# Shaping an antibody against a Streptomyces CdiI immunity protein

The starting design is an antibody Fv modelled against a CdiI immunity protein domain-containing protein from Streptomyces.

Target: MAENVQADPRFRNFFRAYLDLERGYENTGHLRRTLWSFRESYVALIRSGFEQIMSDGDFGIAEYERLTDIEFPDRETLHAYLRDMYDYLFGDAPEQPMPPG

Starting design: VH: EVQLVESGGGLVKPGGSLRLSCAASGFTISDEVVNWVRQAPGKGLEWVGRIMLKTIDGPTDYAAPVKGRFTISRDDSKNTLYLQMNSLKSEDTAVYYCTTLLISEGTKIVVDYWGQGTLVTVSS VL: QSVLTQPPSVSGAPGQRVTISCTGSSSNIGGGFKVYWYQQLPGTAPKLIIYGNSKRPSGVPDRFSASKSGPSASLAITGLQAEDEADYYCQSSDLGPNSGRVFGTGTKVTVL

Co-folded model of the target and the binder:
Amino acid sequence: MAENVQADPRFRNFFRAYLDLERGYENTGHLRRTLWSFRESYVALIRSGFEQIMSDGDFGIAEYERLTDIEFPDRETLHAYLRDMYDYLFGDAPEQPMPPG
Amino acid sequence: EVQLVESGGGLVKPGGSLRLSCAASGFTISDEVVNWVRQAPGKGLEWVGRIMLKTIDGPTDYAAPVKGRFTISRDDSKNTLYLQMNSLKSEDTAVYYCTTLLISEGTKIVVDYWGQGTLVTVSS
Amino acid sequence: QSVLTQPPSVSGAPGQRVTISCTGSSSNIGGGFKVYWYQQLPGTAPKLIIYGNSKRPSGVPDRFSASKSGPSASLAITGLQAEDEADYYCQSSDLGPNSGRVFGTGTKVTVL
């Protein structure tokens, strides 16, 4: 059985702590630096979790709203945001993405 | 003024080793994602690898052809990035660039920076 | 190894419009990752001209534009000028076995 990282409480808490309604609209541009200040094992868990939800069709807007209190208009918009966040956190995209609205 | 300067290229025999340097000025190299990109003579751009932000061991990603042979590291006291290349092959012959993509804090202007490159020739 | 496919060359007369296609797969552009475009003048390092599918860095003229649809992206150069003669590369993130960056095969633009 493959490990289900997207169910891991540490991965889910990343969304509650940094991407929720209160913080997800902050345009500070510092979240990448914040994430990479943690232990390498935590950063790897978060990266693996993003990779899992981006390749798995089951993570949807209702689940995201439960974690973050942010309502996305549709799954396509949510997954575009998650891919942009992945490129920002784990690649070299220059801008921290913002949720809609 | 932001600048990246590569050095350490040269002629090396197959199976040999070489260490490239990328000296940064105008920004703190440990605060940014930095990539190595290579270009064989007359060929296109090929990603080699990158180092993420961090003060210890800098987590790194590598392209499949170089994984296990190349190691990216950083010396924050010298504001310098390194590419250690081991078990060199003729297909590693290329100009090697370091590059970063910066965004200014106040203006949110995005600018890429590239060094001028350093040539590595692997030939018997 | 993953690669983004571009035509080897395109050409146009001064003042004309040329377009360069860039086609990826489900692990990169087709999966929704952003597309970047680089211009490389002869004998120089590459320079970013498009990021985030369609955004221009400061100093890049608005005659350069880009768009993305599905697994494909397109760079357009309008009002073609002699100084636009260069090699052009697309680039995206790749989530497949190469987990990193993937470049296009490159397109030479010739101004007639």

All structures and binding effects here come from computation, not measurement. Binder residues carry H: (heavy chain) or L: (light chain), target residues have no prefix, and numbering is sequential along each chain.

The heavy chain covers a target helix, with H:M52, H:L53 and H:P59 around W36 and H:E32 pairing with R33. The light chain meets another helical stretch, where L:K34 forms a salt bridge with D84 and L:S93 hydrogen-bonds to D87. In the target loop that follows, H:N35 and L:R101 hold D92, while L:K55 pairs with E95.

## Trial 1: D to T at position H:57, L to Y at position L:95

Problem. Are these substitutions likely to strengthen binding?

Solution. Yes, the prediction is stronger binding. In CDR-L3, leucine rests against M54 and Y86. Tyrosine keeps Y86 and adds a hydrogen bond to D87, which leucine's side chain cannot make. H:T57 in CDR-H2 gives up a faint contact with E40, perhaps easing repulsion between acids. Either could help, and this variant becomes the current lead.

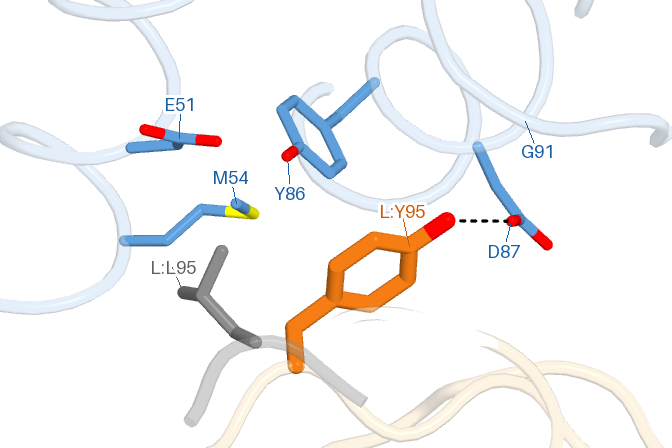
L to Y at position L:95 near M54, Y86 and D87, with the old side chain gray, the new orange and target residues blue. These views use one predicted model apiece and draw its polar contacts as dashes; a bond that most other predictions lack is treated as absent in the text.

## Trial 2: L to F at position H:53, F to E at position L:33, R to P at position L:101

Problem. What's the binding verdict on this trio?

Solution. Unfavorable: much weaker predicted binding, with no reliable placement on the target. In the current lead, H:L53 lies against R32 and W36, L:F33 meets R83, and L:R101 pairs with D92. Proline cannot keep that salt bridge and may distort CDR-L3, though all three substitutions are suspects.

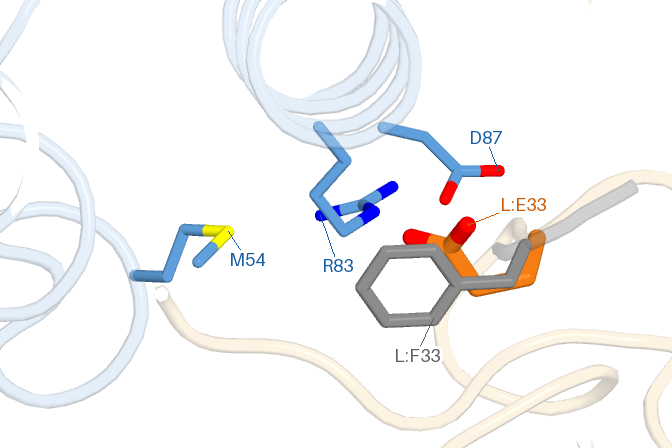
F to E at position L:33, overlaid on the earlier pose beside M54, R83 and D87.

## Trial 3: R to Y at position H:50, K to Y at position L:55

Problem. Do these tyrosines reduce how well the binder holds the target?

Solution. Yes, the predicted hold is greatly reduced, and the complex becomes uncertain. H:R50 in CDR-H2 sits against G91, close to the positive R47, while L:K55 in CDR-L2 pairs with E95. Any relief from repulsion seems outweighed by losing the arginine's fit, the lysine's salt bridge, or both.

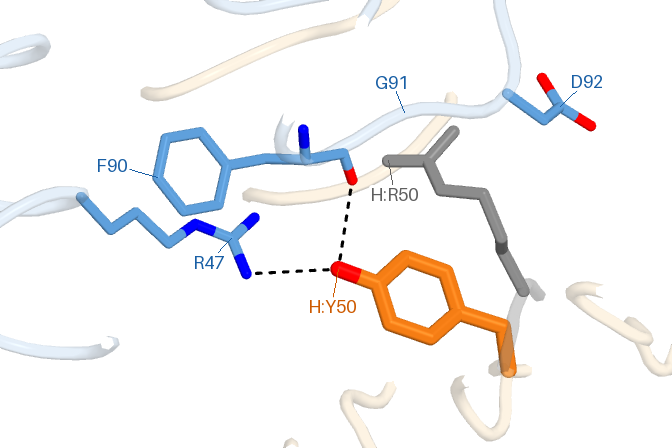
R to Y at position H:50, with R47, F90, G91 and D92.

## Trial 4: T to N at position H:57, I to T at position H:103, S to G at position L:99

Problem. Does this variant gain or lose affinity?

Solution. It is predicted to lose affinity. H:I103 in CDR-H3 grazes P94 and E95, whereas threonine hydrogen-bonds to the P94 backbone. The other two positions make no lasting contact before or after. Meanwhile L:Y95 gains contact with M54 but loses its bond to D87, so the new hydrogen bond may come at the cost of a better one.

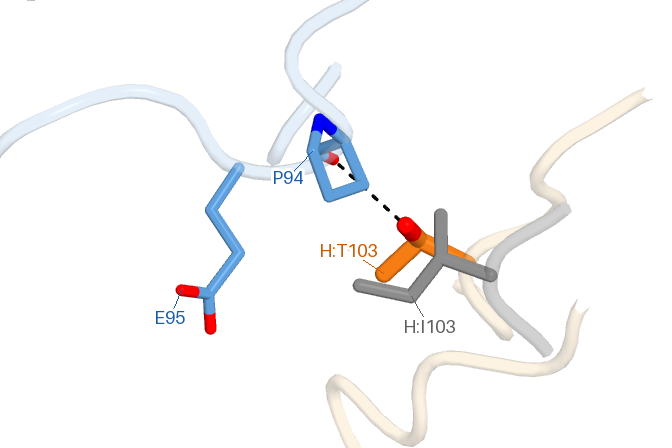
I to T at position H:103 beside P94 and E95.

## Trial 5: T to D at position H:57, G to R at position L:30

Problem. Tighter or looser binding after this pair?

Solution. Looser, as modelled. The restored aspartate brushes E40 again, while position L:30 in CDR-L1 stays clear of the target with either residue. These contacts explain little, although acid repulsion or the loss of glycine's flexibility could contribute.

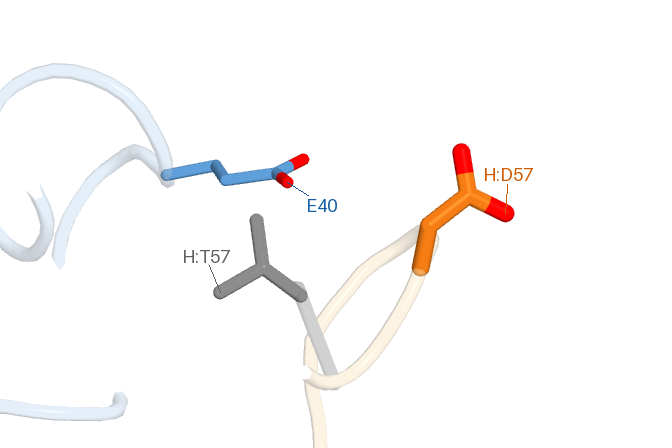
T to D at position H:57 near E40, with the old binder overlaid on the new pose.

## Trial 6: R to G at position H:50, I to V at position H:56, Y to K at position L:51

Problem. Could you check whether this gives the target a stronger partner than the current lead?

Solution. No, a far weaker one is predicted, with no dependable binding arrangement. Glycine removes the side chain that meets G91, possibly leaving a gap. H:I56 has no lasting contact to lose, and the framework residue L:Y51 only skims P94 and E95. That makes H:50 the likeliest cause, though it is not tested alone.

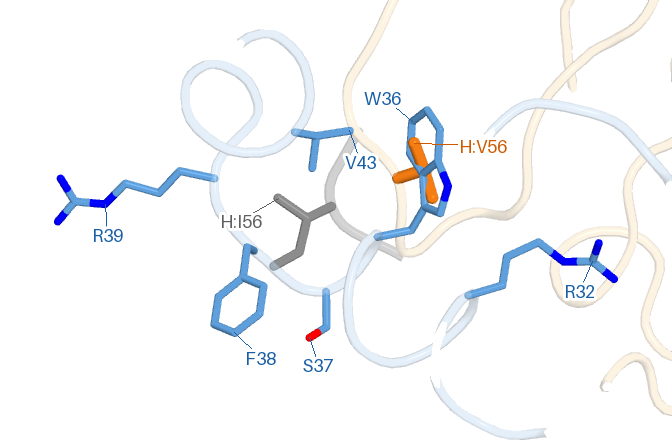
I to V at position H:56, overlaid on the earlier pose near R32, W36 and R39.

## Trial 7: D to E at position H:31, K to L at position L:34

Problem. Is this pair likely to strengthen binding?

Solution. No, it is expected to weaken binding sharply. Either acid at H:31 in CDR-H1 just brushes R33. In CDR-L1, leucine still reaches D84 but replaces a salt bridge with a greasy surface, a poor match for a carboxylate. L:Y95 also loses its bond to D87, and a new hydrogen bond from L:Y51 to E95 evidently cannot compensate.

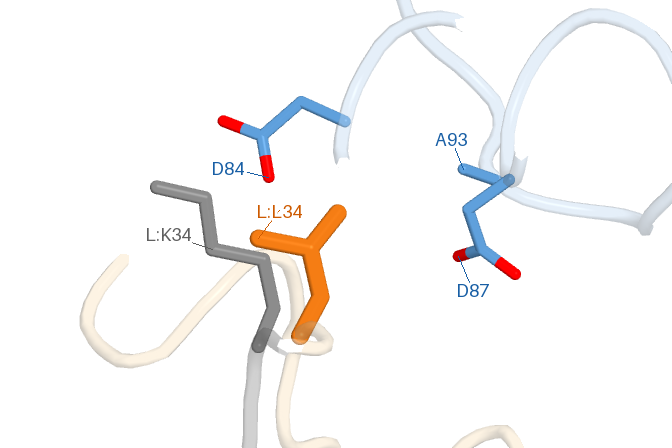
K to L at position L:34, with D84, D87 and A93.

## Trial 8: R to Q at position H:50, E to R at position H:105, G to H at position L:31

Problem. What's the binding verdict here?

Solution. Strongly unfavorable: computed binding is much weaker, and the new contacts cannot be trusted. L:G31 bonds to R83 through its backbone, a close approach that histidine might crowd. Glutamine shortens the side chain reaching G91, and arginine reverses a charge near the target's H30. Any of these could matter.

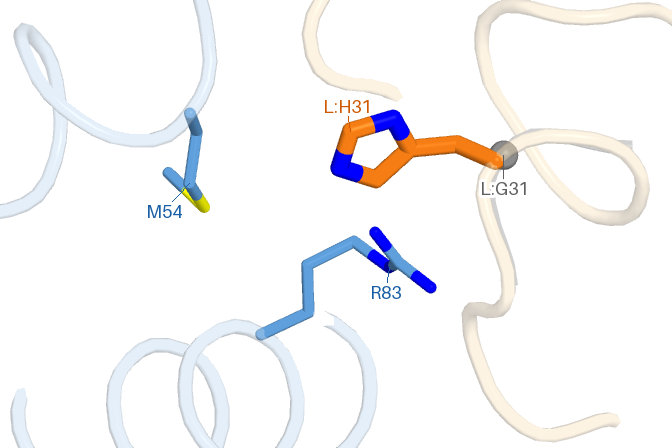
G to H at position L:31, overlaid on the earlier pose beside M54 and R83.

## Trial 9: I to L at position H:103, S to R at position L:93

Problem. May I ask whether these substitutions reduce the binder's hold?

Solution. Yes, the modelled hold is reduced. Leucine skims P94 and E95 just as isoleucine does. In CDR-L3, arginine turns serine's hydrogen bond with D87 into a salt bridge, but also brings positive charge near R47. L:Y95 loses its contacts with Y86 and D87, suggesting that the long side chain displaces a useful neighbor.

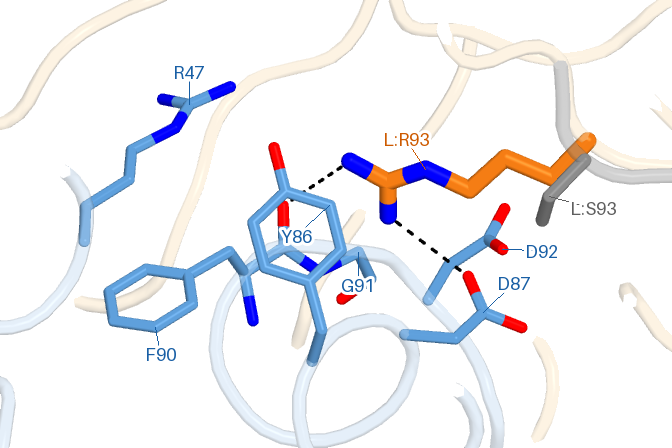
S to R at position L:93 among R47, Y86, D87 and D92.

## Trial 10: Y to I at position L:36, K to I at position L:55

Problem. Does the variant with these isoleucines gain or lose affinity?

Solution. It loses predicted affinity. L:Y36 in CDR-L1 lightly touches A93 and P94, and L:K55 pairs with E95, but neither isoleucine keeps a lasting contact. Both are probably too short, and neither offers a charge. H:L53 also leaves W36, and L:Y95 loses its bond to D87.

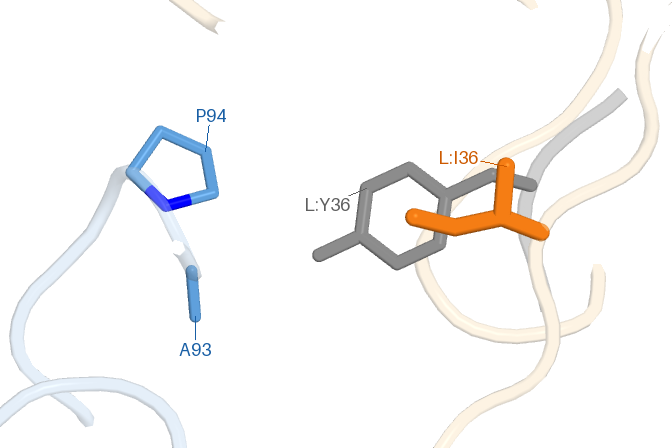
Y to I at position L:36 beside A93 and P94.

## Trial 11: L to F at position H:53, G to D at position L:32, Y to F at position L:51

Problem. Tighter or looser after these three?

Solution. Far looser by prediction, with no convincing bound structure. L:G32 in CDR-L1 skirts R83 and D84, so aspartate there might repel D84. Phenylalanine may be too bulky for leucine's place against R32 and W36, consistent with trial 2. L:51 also loses a hydroxyl near E95, and the effects cannot be separated.

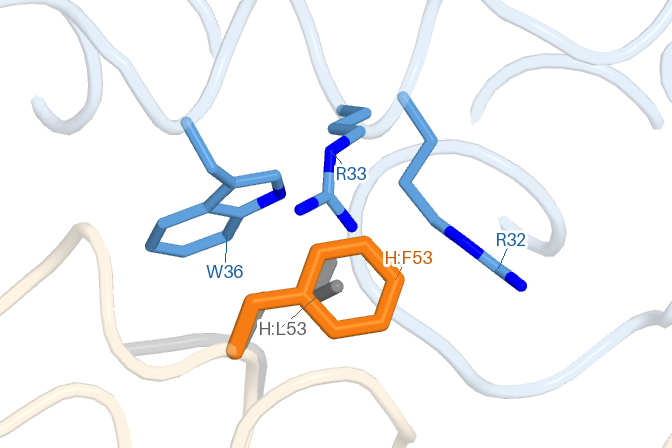
L to F at position H:53, with R32, R33 and W36.

## Trial 12: N to K at position H:35, E to Q at position H:105, Y to K at position L:51

Problem. Does this set give the target a stronger partner than the current lead?

Solution. No, a weaker one is computed. H:K35 in CDR-H1 replaces a hydrogen bond to D92 with a salt bridge, and L:K51 goes from tyrosine's light touch to a salt bridge with E95. However, L:K55 loses its own bridge to E95, L:Y95 loses its bond to D87, and H:Q105 drifts from the target's H30. D92 and E95 already have positive partners in the current lead, so extra lysines may merely compete.

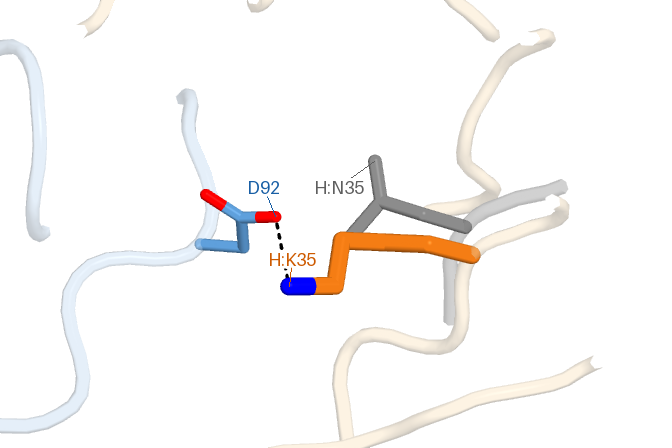
N to K at position H:35 beside D92.

## Trial 13: P to Q at position H:59, K to I at position L:34

Problem. Are these substitutions likely to improve binding?

Solution. No, predicted binding falls steeply, and the binder's placement is unresolved. Glutamine replaces a CDR-H2 proline resting on W36, and isoleucine cannot form the salt bridge to D84. The parallel with trial 7 points toward L:K34, although neither trial isolates it.

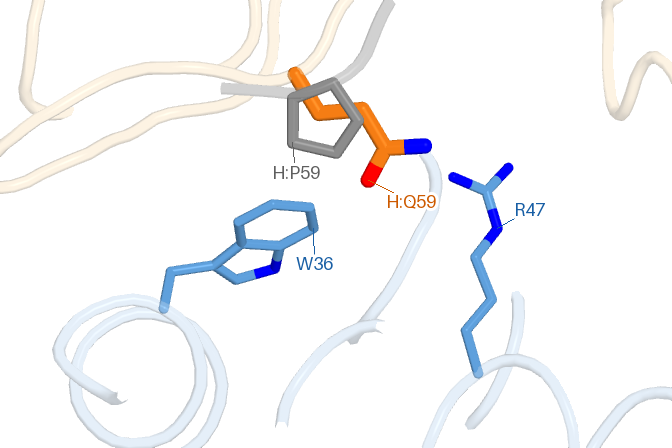
P to Q at position H:59 near W36 and R47.

## Trial 14: L to T at position H:53, I to T at position H:56, Y to F at position L:95

Problem. What's the verdict on this combination?

Solution. Unfavorable: weaker modelled binding. Lacking tyrosine's hydroxyl, L:F95 cannot bond to D87, and it lies against E51 and M54 instead of Y86. H:T53 only grazes R33 and W36, where leucine sits firmly against R32 and W36. H:56 remains out of contact. Both the lost bond and the thinner packing plausibly contribute.

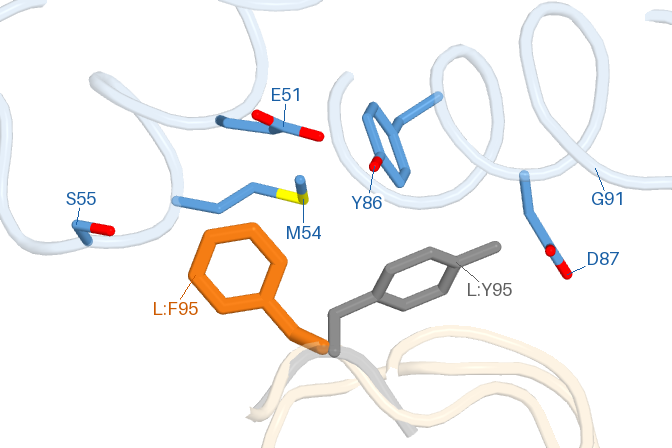
Y to F at position L:95, with E51, M54, Y86 and D87.

## Trial 15: V to K at position H:110, Y to K at position L:36, Y to F at position L:95

Problem. Does this trio reduce the hold on the target?

Solution. Yes, the expected hold is greatly reduced, and no trustworthy complex emerges. H:V110 in CDR-H3 rests on P94, which L:Y36 also brushes. Two charged lysines probably suit that nonpolar ring poorly, while phenylalanine again removes the hydroxyl available to D87.

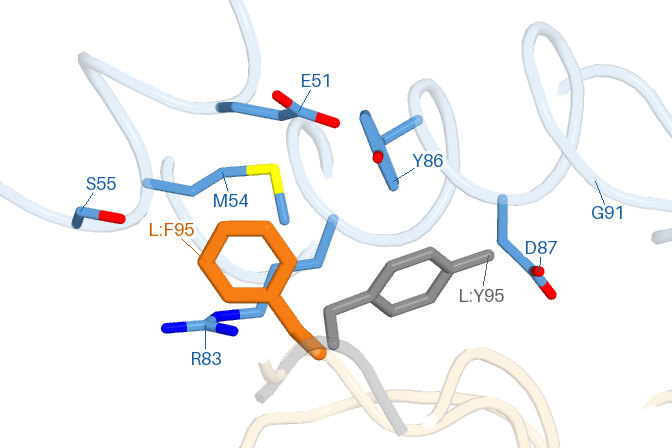
Y to F at position L:95 among M54, R83, Y86 and D87.

## Trial 16: K to G at position H:54, T to N at position H:57, P to K at position H:59

Problem. Does this CDR-H2 variant gain or lose affinity?

Solution. It gains predicted affinity and becomes the current lead. H:G54 and H:N57 lightly touch W36 and E40 respectively, where their predecessors make no lasting contact. H:K59 keeps proline's contact with W36 and also lies along R47, despite their like charges. Elsewhere, H:E32 pairs with R33, H:R50 bonds to the F90 backbone, and H:L101 meets P94. Adding glycine and removing proline may let the loop settle better, but no single substitution can claim the gain.

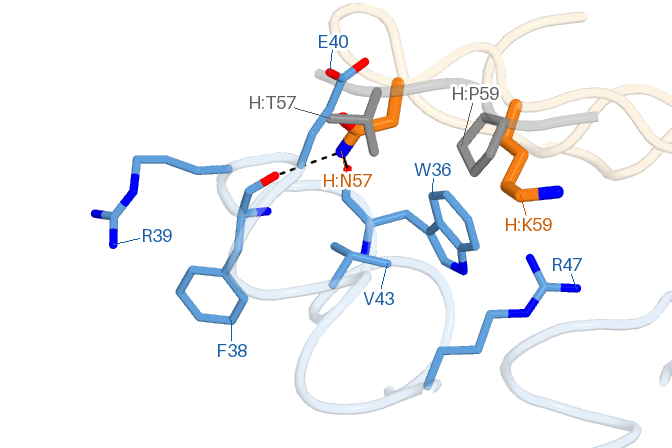
P to K at position H:59 and T to N at position H:57, with W36, E40 and R47.

## The final design

The best design comes from trial 16: VH: EVQLVESGGGLVKPGGSLRLSCAASGFTISDEVVNWVRQAPGKGLEWVGRIMLGTINGKTDYAAPVKGRFTISRDDSKNTLYLQMNSLKSEDTAVYYCTTLLISEGTKIVVDYWGQGTLVTVSS VL: QSVLTQPPSVSGAPGQRVTISCTGSSSNIGGGFKVYWYQQLPGTAPKLIIYGNSKRPSGVPDRFSASKSGPSASLAITGLQAEDEADYYCQSSDYGPNSGRVFGTGTKVTVL

It carries L:Y95 from trial 1 together with H:G54, H:N57 and H:K59, and is predicted to bind far better than the start.

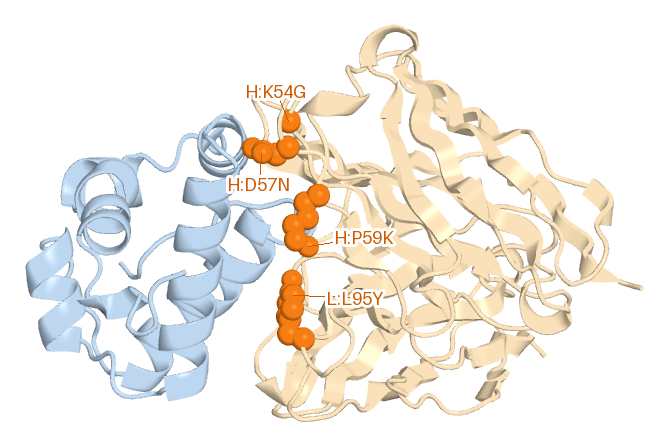
The final complex, with the target pale blue, the binder pale orange and side chains that differ from the start as orange spheres.

## What this target wants

The predictions favor well-placed partners for the target's acids: lysines at L:34 and L:55 for D84 and E95, H:N35 and L:R101 for D92, and hydroxyl-bearing L:S93 and L:Y95 for D87. The bond from L:Y95 to D87 disappears in many of the variants predicted to be weaker.

They also favor nonpolar packing, with H:M52 and H:L53 against W36, and H:L101 and H:V110 against P94. Arginine appears worth keeping at H:50 despite nearby R47, since every variant replacing it fares far worse. Further along CDR-H2, the combination of H:G54, H:N57 and H:K59 is preferred.

Because the substitutions come in groups, the cautions are inferences. The predictions discourage hydrophobic replacements for the salt-bridging lysines, larger residues at the CDR-L1 glycines, lysines against P94, and new salt bridges that cost existing contacts.